Notebook on a minibinder for a DUF4391 domain-containing protein

The target is a DUF4391 domain-containing protein from Campylobacterota, possibly one domain of it.

Target sequence: MTNFTLPKNSEVNKFIPKQTFIKKISNGKTIFSDIEKITWAYKLSTKTINIPSTNIVEEIHIFDIVLKSKKIPQKALEEIKKLIPYPILFNIKHQDSYCFGISLLNEQKYYFSEWNEDIKFNFIDTNLEKVYQNIIKLFLRNIESITDVSIDFNDTIQLDNKITILTKDIELITKKRDKEKQFNKKTQLNQKLKILQKELKTLINSN

Starting binder, 74 residues: GLTEKEQEEVAEDVLKEFSEEHGKAVDIDPADIKELEEEYAKEAKKQGLDDEKELYKEFLKFMLELQKMMKKNN

A model of the two together, with the target as the first chain:
């Protein structure tokens, strides 16, 4: 099984000593304590995969992160990202288990796959910014069934966020309704749920 | 192990080669070399790299590439 179909020229496969990051980070020893090994696995650039860069995405990197436990060390990944100004796809491993992580540029929004989720990454497009966007889209749970390819990337992120928030709100209000004993309050919660469910249906069907 | 003189000679050659390739002088932060080298060498020996001179050369080249990738602290 190969999650990464990439040219040999893009392979780096070099061990990164954890002290490379720990020394530059307050409380770095504690933050990195669950990480066993960091490897710079791939460098995706015009020179290594023959895909043009943009001013926004000049390079994309893949880091292998071997963990001591199945607990994702998001703070450590955040600190690595602060020190490296390029998108990084984290290939996270613990024993025979794996998952993937990636962040938006210029935001503190991180996406993680489920453990052992079979993701087929495609690193081919007209430029590296689109390659990066295609990678991010594989992590967007709420829009996998939405097929309108004309939606701008930023609008796609916003739609996924709206659906996530709305779904969470529906779940919370459903729980409140199910626990509510007073008929009047239960009816008010039902009315609110109906409105939210209609809004969710509209978002999904608007393409 | 390599002597300090051997390490200096290897470092001079690597720094010259890297500087010529990138068109300007580069240097390595001395505070990073010793601790990072020990950690790097421990992992490399697990993978069967026995040539200490080649290991040190690869380590220095890799550290220079990491410095290039990472944000500047100016």
């Amino acid at each position: 099984m190969t999650n990464f179909t990439l040219p040999k020229n893009s392979e780096v496969n070099k061990f990164i000593p954890k002290q490379t990051f720990i020394k530059k980070i307050s409380n770095g020893k504690t933050i990195f304590s669950d990480i066993e090994k960091i490897t710079w696995a791939y460098k995706l650039s015009t020179k290594t995969i023959n895909i043009p860069s943009t001013n926004i995405v000049e390079e994309i990197h893949i880091f292998d992160i071997v963990l001591k436990s199945k607990k994702i060390p998001q703070k450590a990944l955040e600190e690595i990202k602060k020190l490296i100004p390029y998108p990084i796809l984290f290939n996270i491993k613990h024993q025979d288990s794996y998952c993937f992580g990636i962040s938006l540029l210029n935001e503190q929004k991180y996406y993680f796959s489920e453990w052992n989720e079979d993701i087929k990454f495609n690193f081919i497009d007209t430029n590296l910014e689109k390659v990066y966007q295609n990678i991010i889209k594989l992590f967007l749970r709420n829009i996998e069934s939405i097929t309108d390819v004309s939606i701008d990337f930023n609008d796609t992120i916003q739609l996924d966020n709206k659906i996530t928030i709305l779904t969470k709100d529906i779940e919370l209000i459903t729980k409140k309704r199910d626990k509510e004993k007073q008929f009047n309050k239960k009816t008010q919660l039902n009315q609110k749920l109906k409105i939210l469910q209609k809004e969710l249906k509209t978002l999904i069907n608007s393409n | 192990g390599l002597t300090e003189k051997e390490q200096e000679e290897v470092a001079e050659d690597v720094l010259k080669e890297f500087s010529e390739e990138h068109g300007k002088a580069v240097d390595i932060d001395p505070a990073d070399i010793k601790e990072l080298e020990e950690e790097y060498a421990k992992e490399a020996k697990k993978q069967g790299l026995d040539d200490e001179k080649e290991l040190y050369k690869e380590f220095l080249k890799f550290m220079l590439e990491l410095q290039k990738m990472m944000k500047k602290n100016n």

Every structure and effect below is computed, not measured; the effects are what a structure prediction model expects, and real binding may differ.

The first mutant is E9K + Y40F, made on the starting binder. E9, on helix 1, has no steady contact with the target, while Y40, on helix 2, rests against the target's P17. The mutant is likely to bind the target less avidly than the current lead, which stays in place. The model settles on no reliable placement for either new side chain. Phenylalanine lacks tyrosine's hydroxyl, a possible cause, but E9K changes a charge at the same time and the two are not separated.

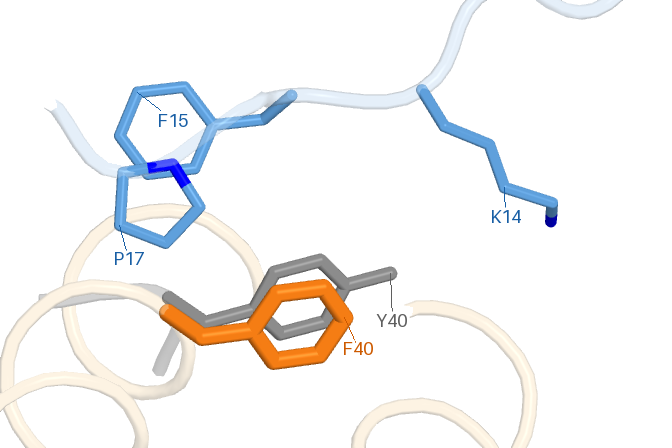
Close-up of Y40F with the target's K14, F15 and P17; the old side chain is gray, the new one orange and the target blue. Each close-up shows one of several predicted models, with close polar atoms joined by dashes; some don't hold up in repeat predictions, and the text doesn't count them.

Next comes E39W + M69V. E39, on helix 2, lies over the target's F15 and P17, and its side chain hydrogen-bonds to the backbone of K18. M69, on helix 3, reaches the target's W40, H61, F63, I84 and Y86. It is through E39W + M69V that the binder is modified, and its predicted affinity for the target falls steeply. The lead is unchanged. Neither new residue is placed with confidence. Valine is shorter than methionine and probably fills less of that broad nonpolar site, though the tryptophan may be equally to blame.

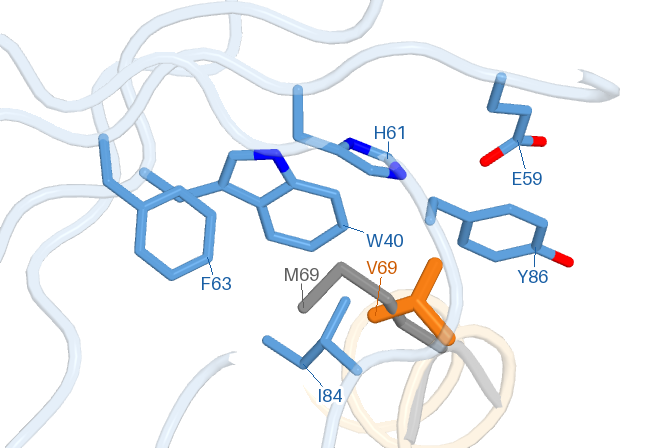
Close-up of M69V with the target's W40, E59, H61, F63, I84 and Y86.

E39W returns, now with K71A. E39 has the contacts just described, and K71, on helix 3, lies against the target's P85. Against the target, E39W + K71A is expected to make for a much worse binder, so the lead stays. Again no dependable position emerges for either residue. Tryptophan cannot replace the charge of E39 and is far bulkier, which may be why both mutants carrying it do badly; neither tests it alone.

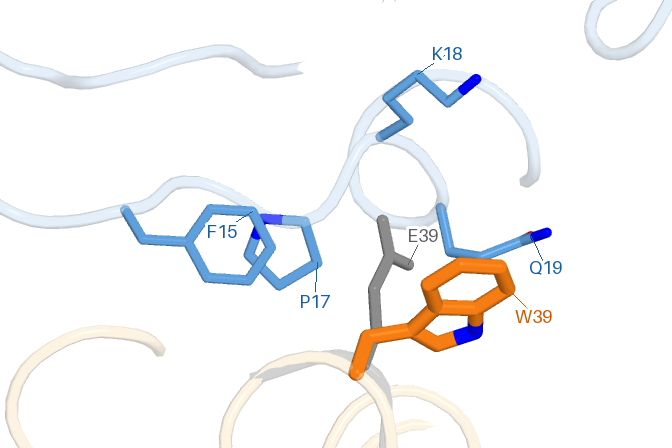
Close-up of E39W with the target's F15, P17, K18 and Q19.

The next mutant carries four substitutions: L36F + L66M + M69K + M70F. L36, on helix 2, touches the target's P17 and Q19. The others are on helix 3: L66 meets I16 and W40, M69 has its wide set of contacts, and M70 sits among T20, F21, K24 and L83. The mutant is likely to bind the target far less avidly than the current lead, which is kept. None of the four new side chains has a trustworthy placement. M69K puts a charge where a nonpolar side chain sat, a plausible part of the loss, but the blame cannot be divided.

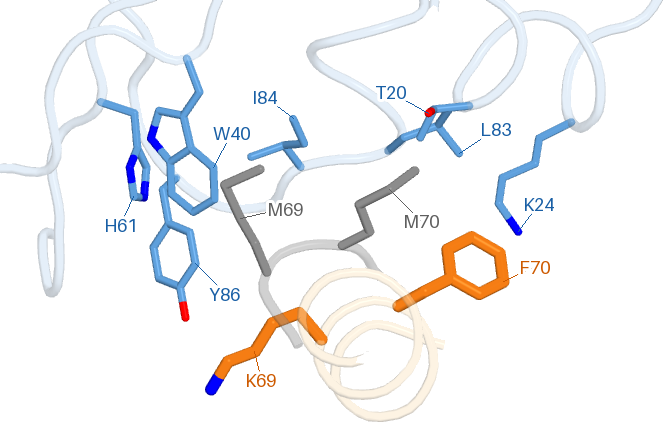
Close-up of M69K and M70F, laid onto the earlier design's pose, with the target's T20, K24, W40, H61, L83, I84 and Y86.

E39D + E58S follows. E39 holds F15, P17 and the backbone of K18; the binder's E58, on helix 3, forms a salt bridge with the target's K14. It is through E39D + E58S that the binder is modified, and its predicted affinity for the target falls. The lead remains. D39 keeps only P17, and S58 keeps a hydrogen bond to K14. Elsewhere, F62 gains P17 and L66 loses W40. Aspartate is shorter than glutamate and serine is uncharged, so both grips probably weaken.

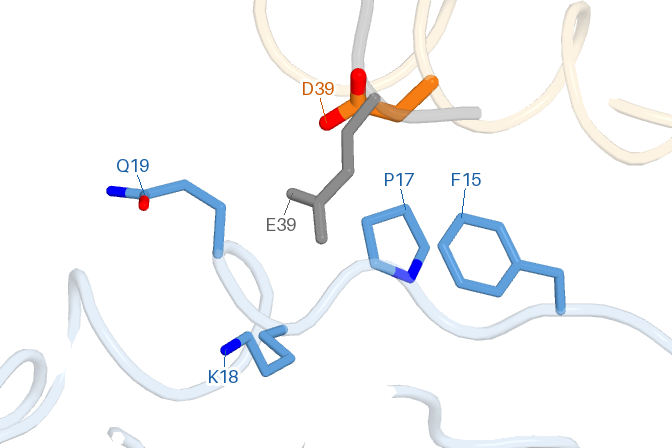
Close-up of E39D with the target's F15, P17, K18 and Q19.

Now D29E + F62L. D29 is in a loop without steady target contact. F62, on helix 3, lies against the target's K14, F15, I16 and W40. Against the target, D29E + F62L is expected to make for a much better binder, and this mutant becomes the current lead. E29 still touches nothing steadily. L62 keeps K14 and W40 but not F15 or I16; E35 gains contact with K23, while M69 loses F63 and M70 loses T20. The contact list does not explain the gain. Leucine's smaller size may simply suit the site better.

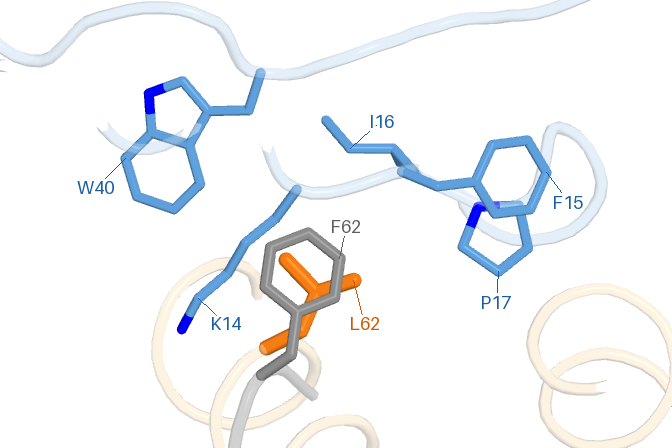
Close-up of F62L with the target's K14, F15, I16, P17 and W40.

On this new lead, the next mutant is M69G + K72N. M69 touches the target's W40, H61, I84 and Y86. K72, also on helix 3, makes a salt bridge with the target's E58 and lies against P85 and Y86. The mutant is likely to bind the target far less avidly than the current lead, which is retained. Neither new residue is confidently placed. Glycine has no side chain to cover the nonpolar patch, and asparagine has no charge to offer E58, so both changes could contribute.

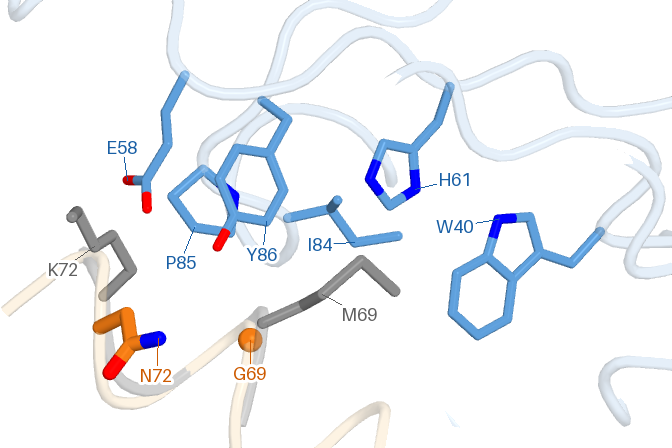
Close-up of M69G and K72N with the target's W40, E58, H61, I84, P85 and Y86.

E43W + E58F removes two acidic residues. E43, on helix 2, packs against the target's F15 and K37 and forms a salt bridge with K37; the binder's E58 pairs with K14. It is through E43W + E58F that the binder is modified, and its predicted affinity for the target drops sharply. The lead holds. The model commits to no position for either aromatic. The likely reason is that two positively charged lysines lose their acidic partners.

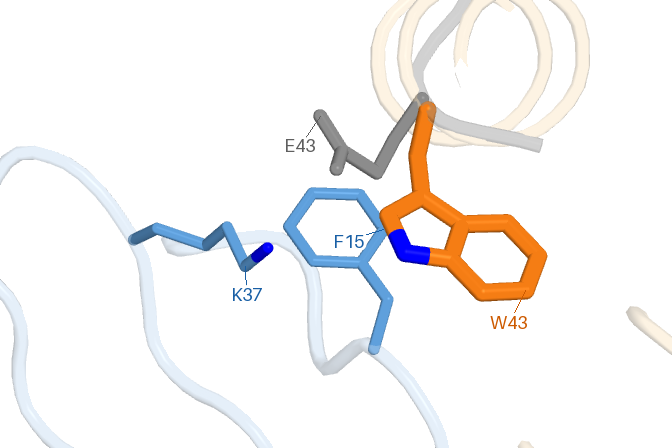
Close-up of E43W with the target's F15 and K37.

Another fourfold mutant: E9K + E39I + E43Q + M69L. E9 is free of steady contact; E39 touches F15 and P17 and hydrogen-bonds to the backbone of K18 and Q19; E43 and M69 are as before. Against the target, this combination is expected to make for a much worse binder, and the lead is unchanged. The whole pose shifts. K9, I39 and Q43 have no steady contact, and L69 keeps only W40 and Y86. E4 pairs with K37 and E8 touches F15 and K37, but E35 loses K23 and L36 loses Q19. Glutamine is uncharged, so losing the E43 pairing with K37 may contribute; no single change can be blamed.

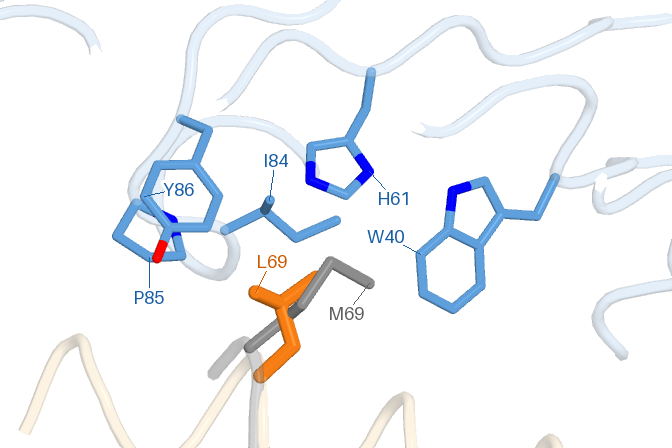
Close-up of M69L with the target's W40, H61, I84, P85 and Y86.

F18W + M63I comes next. F18, on helix 1, has no steady target contact, and M63, on helix 3, rests on P17. The mutant is likely to bind the target more avidly than the current lead, and it takes that place. Yet W18 touches nothing steadily, I63 gives up P17, and E35 loses both its packing and its salt bridge with K23. The only gain is E39 against K18. These contacts do not account for the improvement.

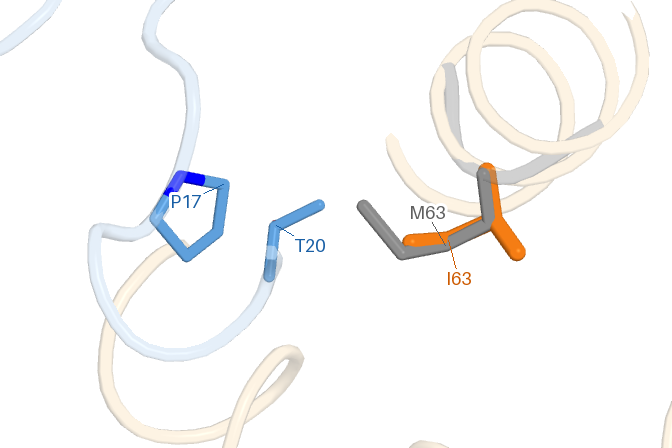
Close-up of M63I with the target's P17 and T20.

Y40F is tried again, this time with L62F, which restores the original residue at 62. Y40 now touches F15 and P17, and L62 touches K14 and W40. It is through Y40F + L62F that the binder is modified, and its predicted affinity for the target falls a long way. The lead stays. F40 only grazes F15 and P17; F62 turns to I16 and P17. E35 regains its salt bridge with K23 and M69 regains F63, but L36 loses K23, E39 loses K18 and L66 loses I16. The larger phenylalanine probably disturbs its neighbors, though Y40F may share the blame.

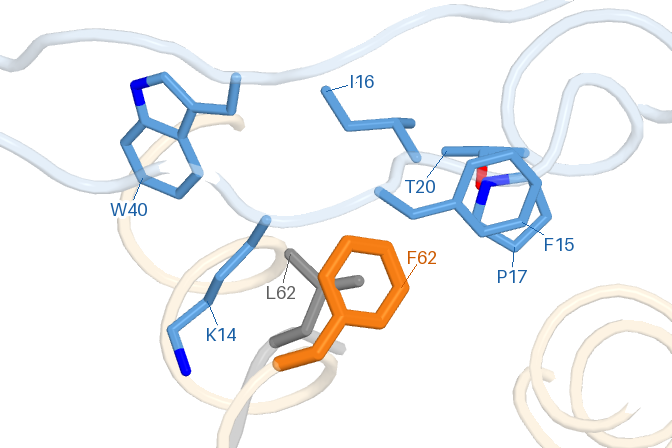
Close-up of L62F with the target's K14, F15, I16, P17, T20 and W40.

E43R + L62H changes two contact residues: E43, paired with K37, and L62, against K14 and W40. Against the target, E43R + L62H is expected to make for a much worse binder, so nothing is carried forward. Neither side chain finds a reliable position. Arginine probably repels K37, since both are positively charged, and histidine is more polar than the leucine it replaces.

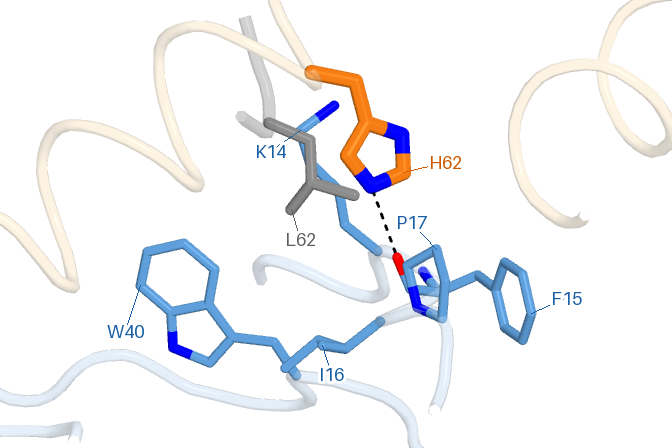
Close-up of L62H with the target's K14, F15, I16, P17 and W40.

L36P + Q47H stays on helix 2. L36 touches P17, Q19, T20 and K23; Q47 only skims K37. The mutant is likely to bind the target about as well as the current lead, which is kept. P36 holds P17, Q19 and T20, and H47 skims K37 as before. D32 loses a backbone hydrogen bond to K23, and Y40 loses F15. Proline is also nonpolar, which may be why most of the contact at 36 survives.

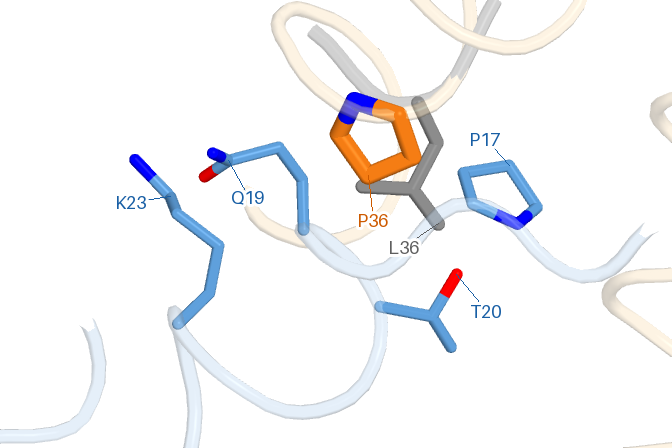
Close-up of L36P with the target's P17, Q19, T20 and K23.

E65F + M70I alters helix 3. E65 lies against W40, and M70 against F21, K24 and L83. It is through E65F + M70I that the binder is modified, and its predicted affinity for the target falls heavily. The lead remains. F65 still meets W40, while I70 loses F21. L62 trades W40 for I16, L36 loses K23 and E39 loses K18. Isoleucine is shorter than methionine and may reach less far, but the two changes are not separated.

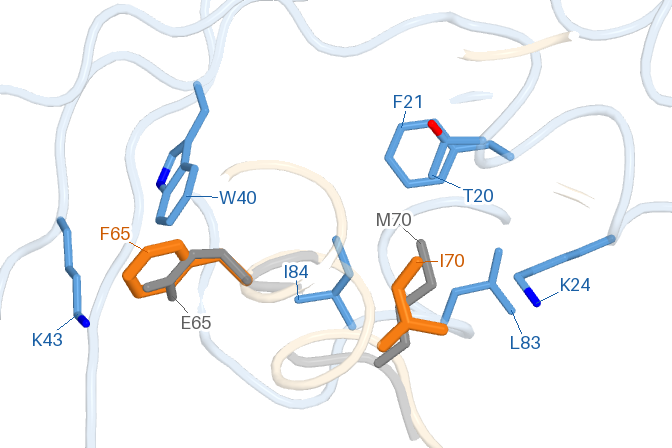
Close-up of M70I and E65F with the target's T20, F21, K24, W40, K43, L83 and I84.

Four substitutions come together in E39I + K45R + L49A + D50T. E39 touches F15, P17 and K18 and hydrogen-bonds to the backbone of K18 and Q19. K45, on helix 2, and L49 and D50, in the following loop, have no steady target contact. Against the target, the combination is expected to make for a better binder, and it becomes the current lead. I39 lies against F15, P17 and Q19; the other three still touch nothing steadily. E35 regains its salt bridge with K23, D32 packs on K23 in place of its backbone hydrogen bond, L62 gains I16 and L36 loses P17. Nonpolar isoleucine probably suits F15 and P17, though the credit is shared.

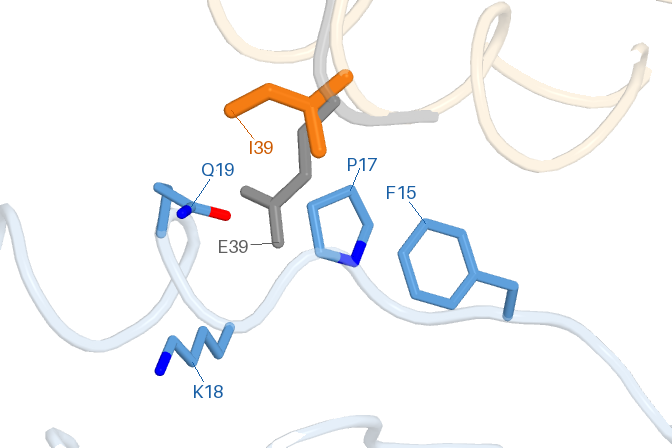
Close-up of E39I with the target's F15, P17, K18 and Q19.

The last mutant is E35P + L62R. E35, on helix 2, forms a salt bridge with K23, and L62 touches K14, I16 and W40. The mutant is likely to bind the target far less avidly than the current lead, which stands. Neither new residue is placed with confidence. Proline cannot pair with K23, and arginine brings a positive charge toward K14, so either could do the damage.

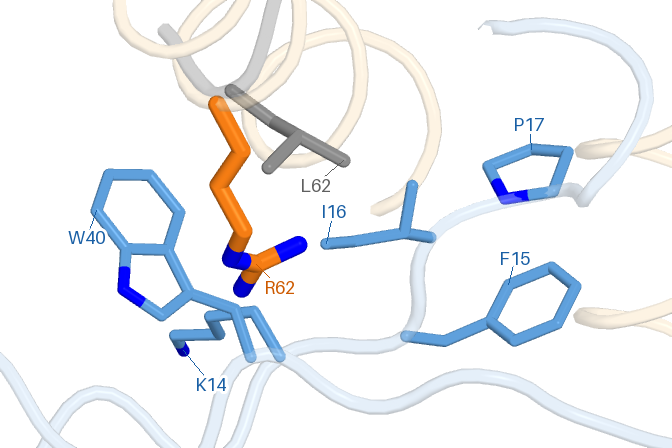
Close-up of L62R with the target's K14, F15, I16, P17 and W40.

The best design overall is therefore the E39I + K45R + L49A + D50T mutant, which also carries D29E, F62L, F18W and M63I. It is predicted to bind far better than the starting binder.

Final binder: GLTEKEQEEVAEDVLKEWSEEHGKAVDIEPADIKELEEIYAKEARKQGATDEKELYKEFLKLILELQKMMKKNN

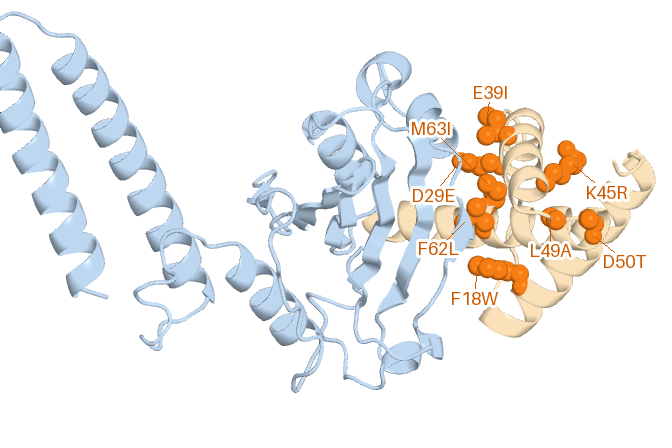
The whole final complex, with the target pale blue, the binder pale orange and the side chains that differ from the start as orange spheres.

What the predictions favor is a two-helix grip on this target, with one caution: every substitution is tested in company, so no position is proven alone. On helix 3, positions 62, 66, 69 and 70 want nonpolar side chains. Leucine looks best at 62, where phenylalanine, histidine and arginine all appear in poorer mutants. Methionine is the safest choice at 69, since valine, lysine, glycine and leucine all accompany large losses, and probably at 70, where phenylalanine and isoleucine do too. On helix 2, acids at 35 and 43 answer the target's lysines K23 and K37, and lysine at 72 on helix 3 answers its E58; replacements there coincide with large losses. Position 39 accepts isoleucine in the final setting, though not in an earlier combination, while tryptophan and aspartate fare poorly. Tyrosine is worth keeping at 40, and position 36 seems to tolerate proline. Avoid positive charge facing K14 or K37, and avoid trimming the side chain at 69. The gains that came with changes away from the interface remain unexplained.